# Building an antibody interface on a WhiB-family regulator

## The starting complex

The target is a WhiB family transcriptional regulator from Streptomyces triticirhizae, and the binder is an antibody Fv made of a VH and a VL domain. Every structure and every effect described here was computed from models of the interface, not measured in an experiment, so whether any of these designs really binds is unknown.

Target sequence: MDATGSPQPACTGLDLRAFFPKPSDLGERPTAPERYALAVCAVCPIRRRCLRDDLNAATDLSDVNGVFGGLRQAERREIIRARAQAAKDTEVAK

Starting design: VH: QVQLVQSGAEVKKPGASVKVSCKASGYTFYDYAISWVRQAPGQGLEWMGWILSEAGRTSYNQKLQGRVTMTTDTSTSTAYMELRSLRSDDTAVYYCARIGVSPIIEDDYWGQGTLVTVSS VL: DIVMTQSPDSLAVSLGERATINCKSSQSFDSDEYVNPDLTWYQQKPGQPPKLLIYWASTRESGVPDRFSGSGSGTDFTLTISSLQAEDVAVYYCQSNEGGVYTFGQGTKLEIK

Residues are numbered sequentially along each chain as shown. The target surface is rich in arginine, and the starting design meets it with many acidic side chains. In VH, Asp31 forms a salt bridge with target Arg35, Trp50 and Leu52 pack around target Val43, and Arg57 reaches the backbone of target Ala10 and Thr12. Val101 and Ile105, in CDR-H3, rest on Leu38 and Pro30 of the target respectively. In VL, the long CDR-L1 loop does most of the work: Asp30 and Asp32 pair with target Arg52, Asp38 pairs with target Arg47, and Tyr34 packs on target Ile79 and Arg83. Glu98, in CDR-L3, pairs with target Arg48.

Each round changes the working design, and the changes are carried forward only if the prediction improves.

## CDR-H3 and the acidic CDR-L1 loop

Round 1 puts alanine in place of VH Ile105 and glutamate in place of VL Asp30. Ile105 packs on target Pro30; Asp30 forms a salt bridge with target Arg52 and a backbone hydrogen bond to Arg48. Predicted binding is essentially unchanged, and the working design stays as it was. Ala105 has no steady contact, while Glu30 keeps both of the aspartate's interactions, probably because it carries the same charge.

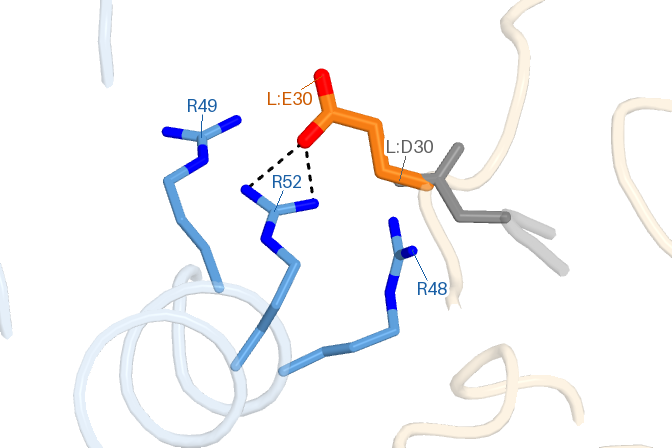
Glutamate (orange) in place of VL Asp30 (gray), near target Arg48, Arg49 and Arg52 (blue). Each close-up shows one of several predicted models, with close polar atoms joined by dashes; some don't hold up in repeat predictions, and the text doesn't count them.

Round 2 stays in CDR-L1, with methionine in place of VL Val35 and glutamate in place of VL Asn36. Val35 packs on target Arg48, Leu51 and Arg52, and the backbone of Asn36 hydrogen-bonds to Arg48. The modelled interface deteriorates sharply, so neither change is kept. The model no longer places the binder reliably, which leaves no new contacts to interpret and no way to divide the blame.

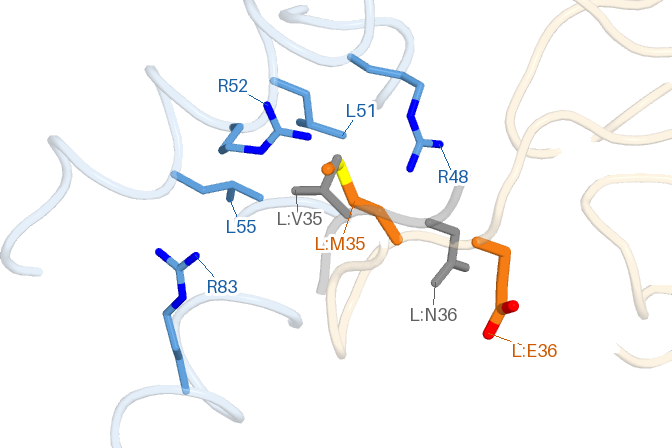
Methionine in place of VL Val35 and glutamate in place of VL Asn36, near target Arg48, Leu51, Arg52, Leu55 and Arg83.

## CDR-H2 and CDR-H3 over the target's helices

In round 3, tyrosine takes the place of VH Leu52 and valine that of VH Ile105. Leu52 packs on target Val40 and Val43, Ile105 on Pro30. Together the changes are predicted to diminish binding greatly, and the working design stands. No dependable pose emerges. Tyrosine is bulkier and more polar than leucine, which may suit the valines poorly, but the pairing leaves that unproven.

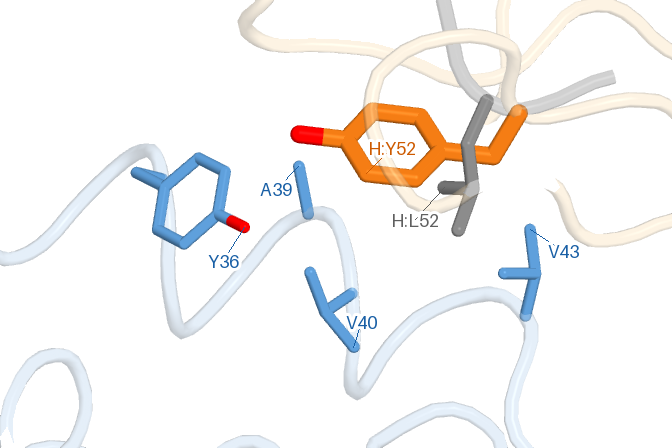
Tyrosine in place of VH Leu52, near target Tyr36, Ala39, Val40 and Val43.

Round 4 combines threonine in place of VH Val101 with glutamate in place of VL Ser31. Val101 packs on target Arg35, Leu38 and Ala39; Ser31 has no steady contact. The pair is predicted to boost binding, and both changes enter the working design. Thr101 still packs on Leu38 and Ala39, though Arg35 is lost, as is the contact between VH Ile105 and target Pro30. Glu31 touches nothing steadily, so the contacts do not explain the gain; its negative charge near an arginine-rich surface may contribute.

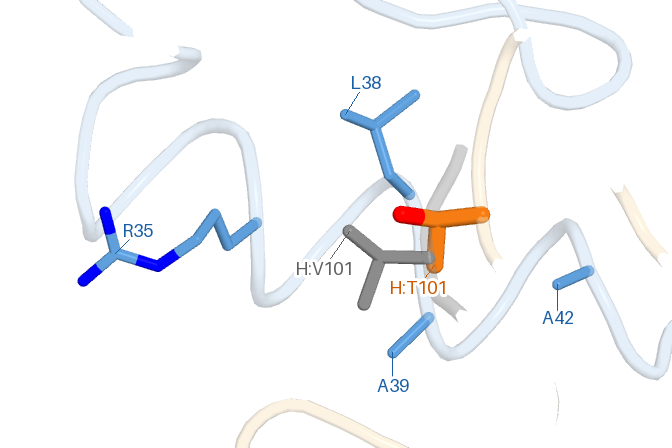
Threonine in place of VH Val101, near target Arg35, Leu38, Ala39 and Ala42.

## The VH arginine and the VL tyrosine

Round 5 places tryptophan in place of VH Tyr32 and valine in place of VH Arg57. Tyr32 only grazes target Arg35 and Ala39, whereas the Arg57 side chain hydrogen-bonds to the backbone of Ala10 and Thr12 and packs on Leu14. The modelled interface collapses, and the changes are dropped. The new side chains cannot be placed with confidence. Valine has no side-chain group able to form hydrogen bonds, a likely part of the loss.

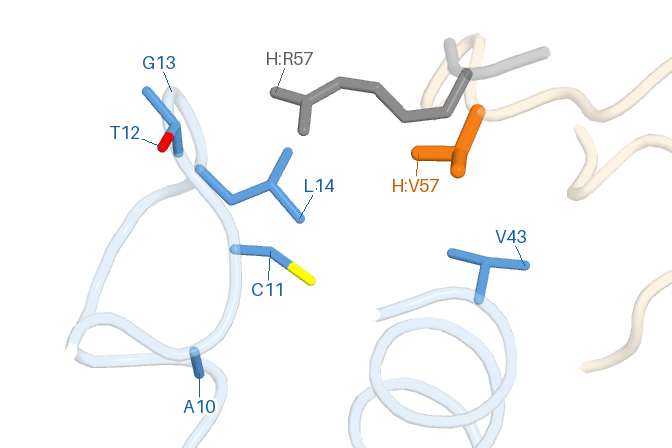
Valine in place of VH Arg57, near target Ala10, Cys11, Thr12, Gly13, Leu14 and Val43.

Round 6 tries tyrosine in place of VH Ile105 and isoleucine in place of VL Val35. Ile105 now lacks a steady contact; Val35 packs on target Arg48, Leu51 and Arg52 and holds a backbone hydrogen bond to Arg48. Binding is predicted to weaken, so the working design is retained. Yet Tyr105 gains hydrogen bonds to target Arg29 and Arg72 and packs on Pro30, Arg72 and Glu75, and Ile35 repeats every contact of the valine. The listed contacts do not account for the decline.

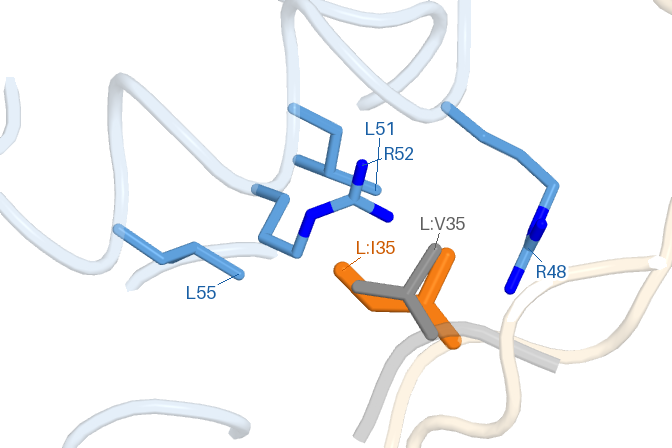
Isoleucine in place of VL Val35, near target Arg48, Leu51, Arg52 and Leu55.

Round 7 introduces arginine in place of VL Tyr34 and alanine in place of VL Gly99. Tyr34 packs on target Ile79 and Arg83, and Gly99 shares a backbone-to-backbone hydrogen bond with Pro45. A large drop in predicted binding follows, and both original residues remain. The resulting pose is too uncertain to read. An arginine facing target Arg83 would set like charges together, a plausible contributor.

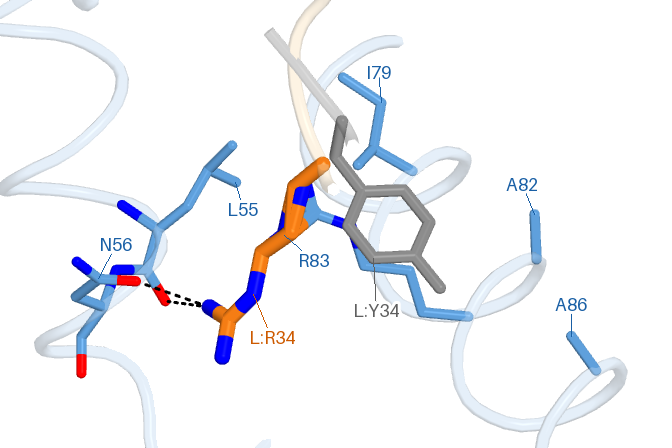
Arginine in place of VL Tyr34, near target Leu55, Asn56, Ile79, Ala82, Arg83 and Ala86.

Round 8 puts tyrosine in place of VH Arg57 and again tyrosine in place of VH Ile105. Arg57 makes its hydrogen bonds to the backbone of target Ala10 and Thr12, while Ile105 has no steady contact. Much weaker binding is predicted, and the working design does not move. Again the placement is unreliable. Losing the positively charged, hydrogen-bonding arginine may matter, though the change at position 105 could also share the cost.

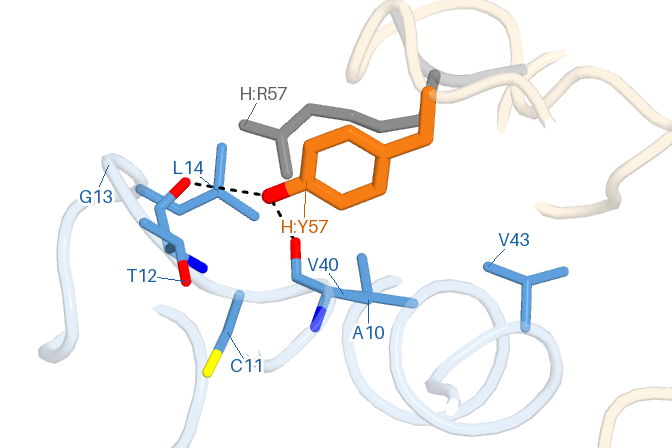
Tyrosine in place of VH Arg57, near target Ala10, Cys11, Thr12, Gly13, Leu14, Val40 and Val43.

## CDR-H1 and the centre of the interface

Round 9 has leucine in place of VH Thr28 and arginine in place of VL Tyr34. Thr28 merely brushes target Arg35, and Tyr34 packs on Ile79 and Arg83. The modelled interface deteriorates badly; the changes are set aside. Leu28 brushes Arg35 just as threonine did. Arg34 gains hydrogen bonds to target Asn56 and Arg83, but its charge sits close to the like charge of Arg83, which probably offsets them. VL Val35 also loses its contacts with target Arg48.

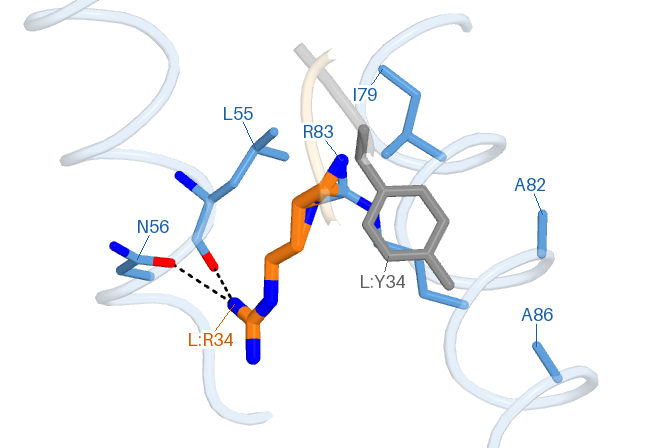
Arginine in place of VL Tyr34, near target Leu55, Asn56, Ile79, Ala82, Arg83 and Ala86.

Round 10 sets glycine in place of VH Ala33 and tryptophan in place of VL Tyr102. Both old residues make only light contact, Ala33 with target Val43 and Tyr102 with Ala42 and Val43. Even so, binding is predicted to fall steeply, and the working design keeps both. With no trustworthy pose, the small contacts lost do not explain the size of the effect.

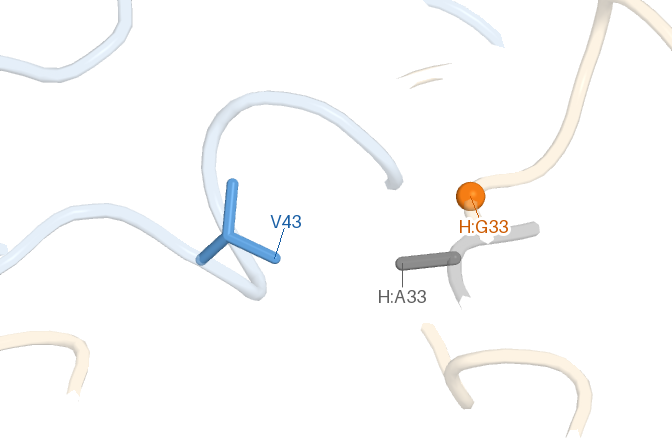
Glycine in place of VH Ala33, near target Val43.

Round 11 tests phenylalanine in place of VH Ile99 and valine in place of VH Ile105. Ile99 packs on target Val43; Ile105 has no steady contact. The prediction worsens by a wide margin, leaving the working design as it was. The altered loop is not placed confidently. Phenylalanine's extra bulk may be hard to fit, but the two changes cannot be separated.

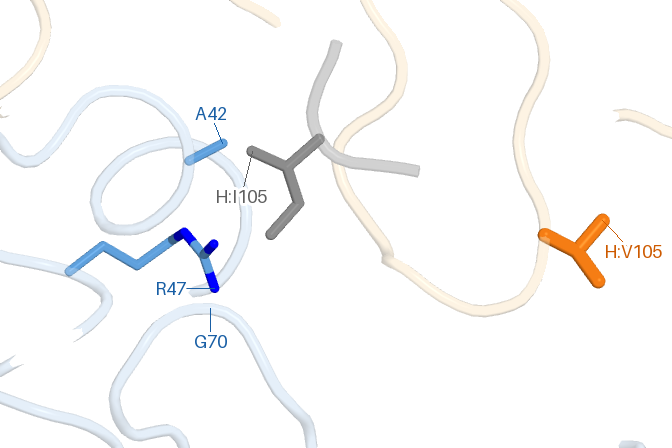
Valine in place of VH Ile105, laid onto the earlier design's pose, near target Ala42, Arg47 and Gly70.

Round 12 joins tyrosine in place of VH Thr28 to glutamate in place of VL Asp38. Thr28 skims target Arg35, while Asp38 forms a salt bridge with Arg47 and packs on Arg48. The pair is predicted to diminish binding severely and is not adopted. No firm pose is available. Glutamate keeps the negative charge, so charge alone cannot explain the result; its greater length may be a factor.

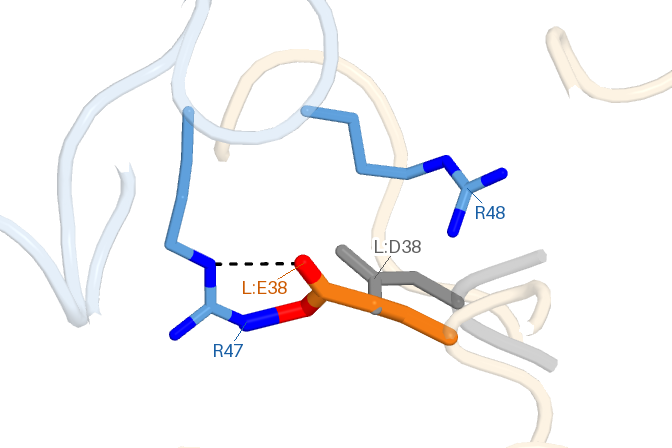
Glutamate in place of VL Asp38, near target Arg47 and Arg48.

Round 13 brings asparagine in place of VH Asp31 and arginine in place of VH Tyr32. Asp31 holds a salt bridge with target Arg35, and Tyr32 lightly touches Arg35 and Ala39. The modelled interface deteriorates, and the working design persists. Asn31 packs on target Tyr36 instead, and Arg32 only brushes Ala39. Elsewhere, some contacts appear and others vanish, including the packing of VH Arg57 on target Leu14. Loss of the negative charge opposite Arg35 is a likely cause.

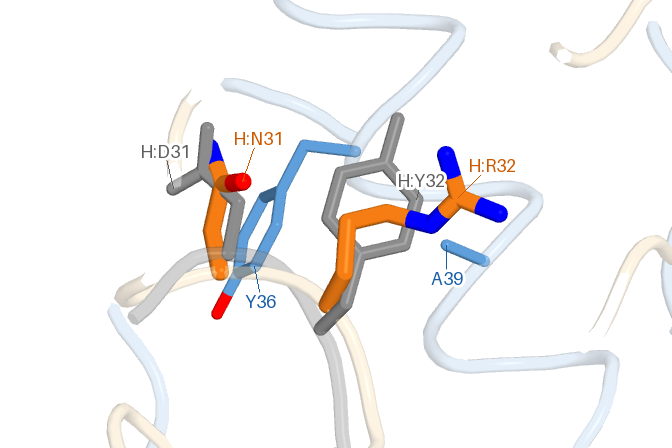
Asparagine in place of VH Asp31 and arginine in place of VH Tyr32, with the old binder laid onto the new pose, near target Tyr36 and Ala39.

## CDR-H2 and CDR-L3 at the edges

In round 14, serine stands in place of VH Glu54 and valine in place of VL Gly100. Glu54 packs on target Tyr36, and Gly100 scarcely meets Pro45. The modelled interface improves, and both changes join the working design. Ser54 still packs on Tyr36, while Val100 now packs on target Pro7. That added nonpolar contact may help, though the serine could contribute too.

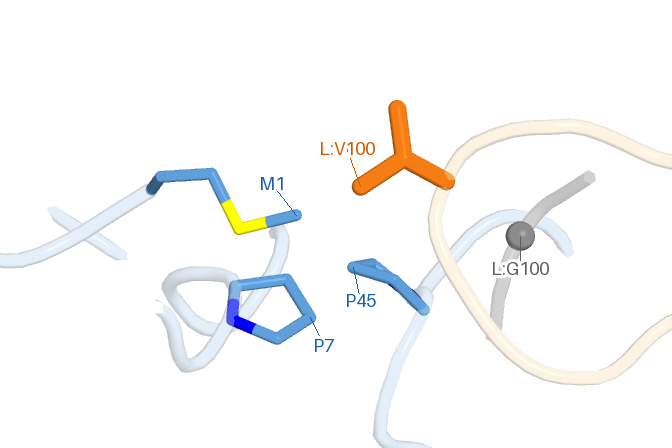
Valine in place of VL Gly100, near target Met1, Pro7 and Pro45.

Round 15 offers lysine in place of VH Ala55 and valine in place of VH Ser102. Ala55 lightly touches target Leu14, Tyr36 and Val40; Ser102 packs on Leu71 and hydrogen-bonds to Glu75. Predicted binding declines heavily, so the alanine and serine stay. The model offers no clear replacement contacts. Valine's side chain cannot form the serine's hydrogen bond, a probable part of the cost.

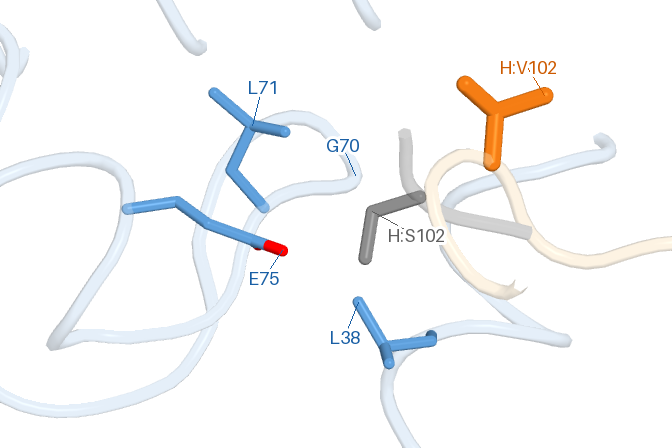
Valine in place of VH Ser102, near target Leu38, Gly70, Leu71 and Glu75.

## CDR-L1 and the flank of CDR-H1

Round 16 exchanges two loop residues, with threonine in place of VH Tyr30 and glutamate in place of VL Asp30. Tyr30 has no steady contact; Asp30 pairs with target Arg52 and hydrogen-bonds through its backbone to Arg48. Binding is predicted to strengthen, and the working design takes up both changes. Thr30 remains without contact, and Glu30 keeps only the salt bridge. VH Ala55 gains packing on target Tyr36 and VL Tyr34 on Asn56, but VL Glu98 loses its salt bridge with Arg48. This mixed tally does not clearly explain the gain.

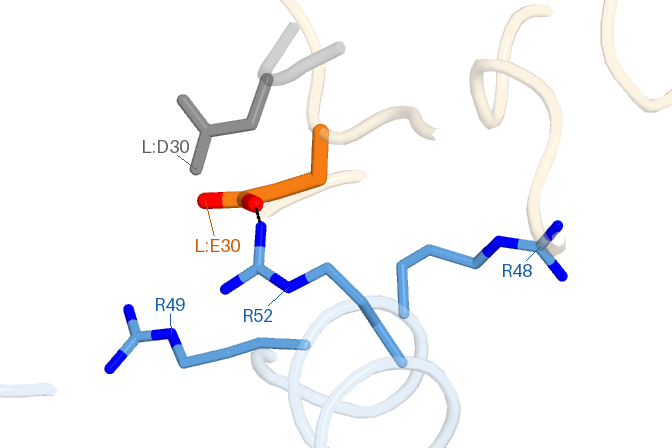
Glutamate in place of VL Asp30, near target Arg48, Arg49 and Arg52.

Round 17 returns aspartate in place of VL Glu30 and puts phenylalanine in place of VL Tyr34. Glu30 pairs with target Arg52; Tyr34 packs on Leu55, Asn56, Ile79 and Arg83. The prediction barely shifts, and the working design is left alone. Asp30 regains the backbone hydrogen bond to Arg48, and Phe34 packs on Ala82, Arg83 and Ala86. VL Asp32 picks up a salt bridge with Arg83 as VL Glu33 loses its own. Phenylalanine is still aromatic, which may be why it is tolerated.

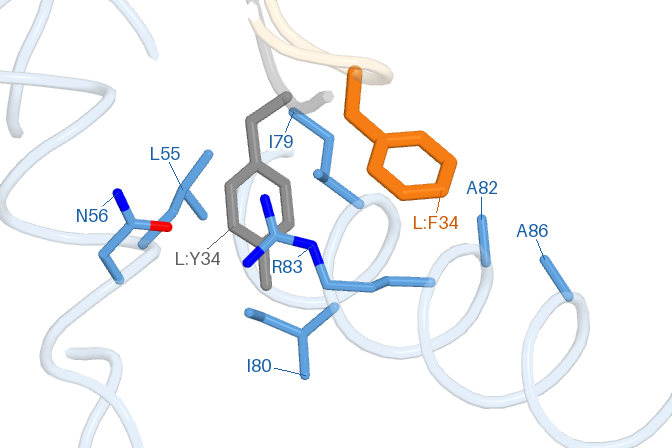
Phenylalanine in place of VL Tyr34, near target Leu55, Asn56, Ile79, Ile80, Ala82, Arg83 and Ala86.

Round 18 swaps in glycine in place of VH Asp31 and lysine in place of VH Gly100. Asp31 pairs with target Arg35, and Gly100 just grazes Ala42. Much poorer binding is predicted, and neither change is kept. Gly31 only skims Arg35, Tyr36 and Ala39, Lys100 touches no more than the glycine did, and VL Glu33 loses its salt bridge with target Arg83. The missing charge at position 31 probably contributes.

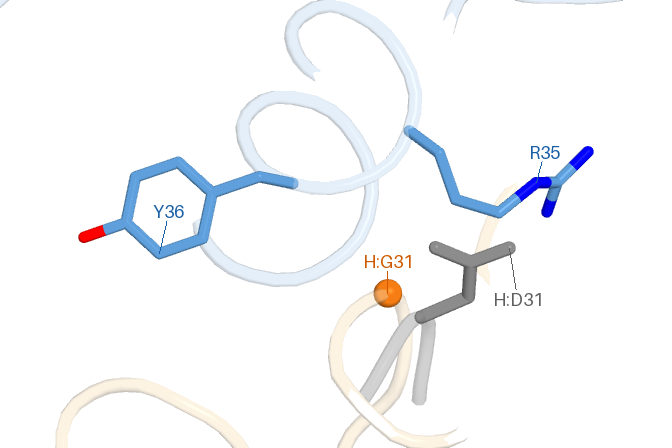
Glycine in place of VH Asp31, near target Arg35 and Tyr36.

## What this target wants from a binder

The best design overall is the one reached in round 16. It differs from the start by threonine at VH 30, serine at VH 54, threonine at VH 101, glutamate at VL 30 and 31, and valine at VL 100. Its predicted binding is far better than the starting design's, and its modelled interface carries moderate confidence.

Final design: VH: QVQLVQSGAEVKKPGASVKVSCKASGYTFTDYAISWVRQAPGQGLEWMGWILSSAGRTSYNQKLQGRVTMTTDTSTSTAYMELRSLRSDDTAVYYCARIGTSPIIEDDYWGQGTLVTVSS VL: DIVMTQSPDSLAVSLGERATINCKSSQSFEEDEYVNPDLTWYQQKPGQPPKLLIYWASTRESGVPDRFSGSGSGTDFTLTISSLQAEDVAVYYCQSNEGVVYTFGQGTKLEIK

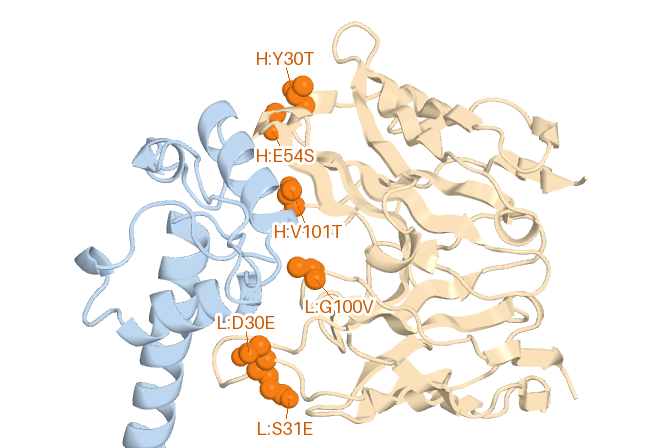
The whole final complex, with the target in pale blue, the binder in pale orange, and the side chains that differ from the start as orange spheres.

The predictions favor acidic side chains against this target's arginines. VH Asp31 answers target Arg35, and both replacements tried there fared worse, though each came with a partner. In VL, Glu30 answers Arg52, Glu33 answers Arg83 and Asp38 answers Arg47. Position 30 accepts either acid, while glutamate at position 38 appeared only in a failing pair.

VH Arg57 is the useful exception: its side chain hydrogen-bonds to the target's backbone, and both valine and tyrosine there accompanied large losses. VH Ser102 offers a small polar group to target Glu75. VL 34 favors an aromatic residue, since phenylalanine held level while arginine, facing target Arg83, fell far behind twice.

Nonpolar contacts complete the picture, with VH Trp50 and Leu52 over the target's helix, VL Val35 beside Leu51, and VL Val100 against Pro7 and Pro45. The predictions advise against positive charge near the arginines and against enlarging the buried centre, although paired changes leave the latter uncertain. VH 105 gives no clear rule: alanine was neutral, and valine and tyrosine declined only in company.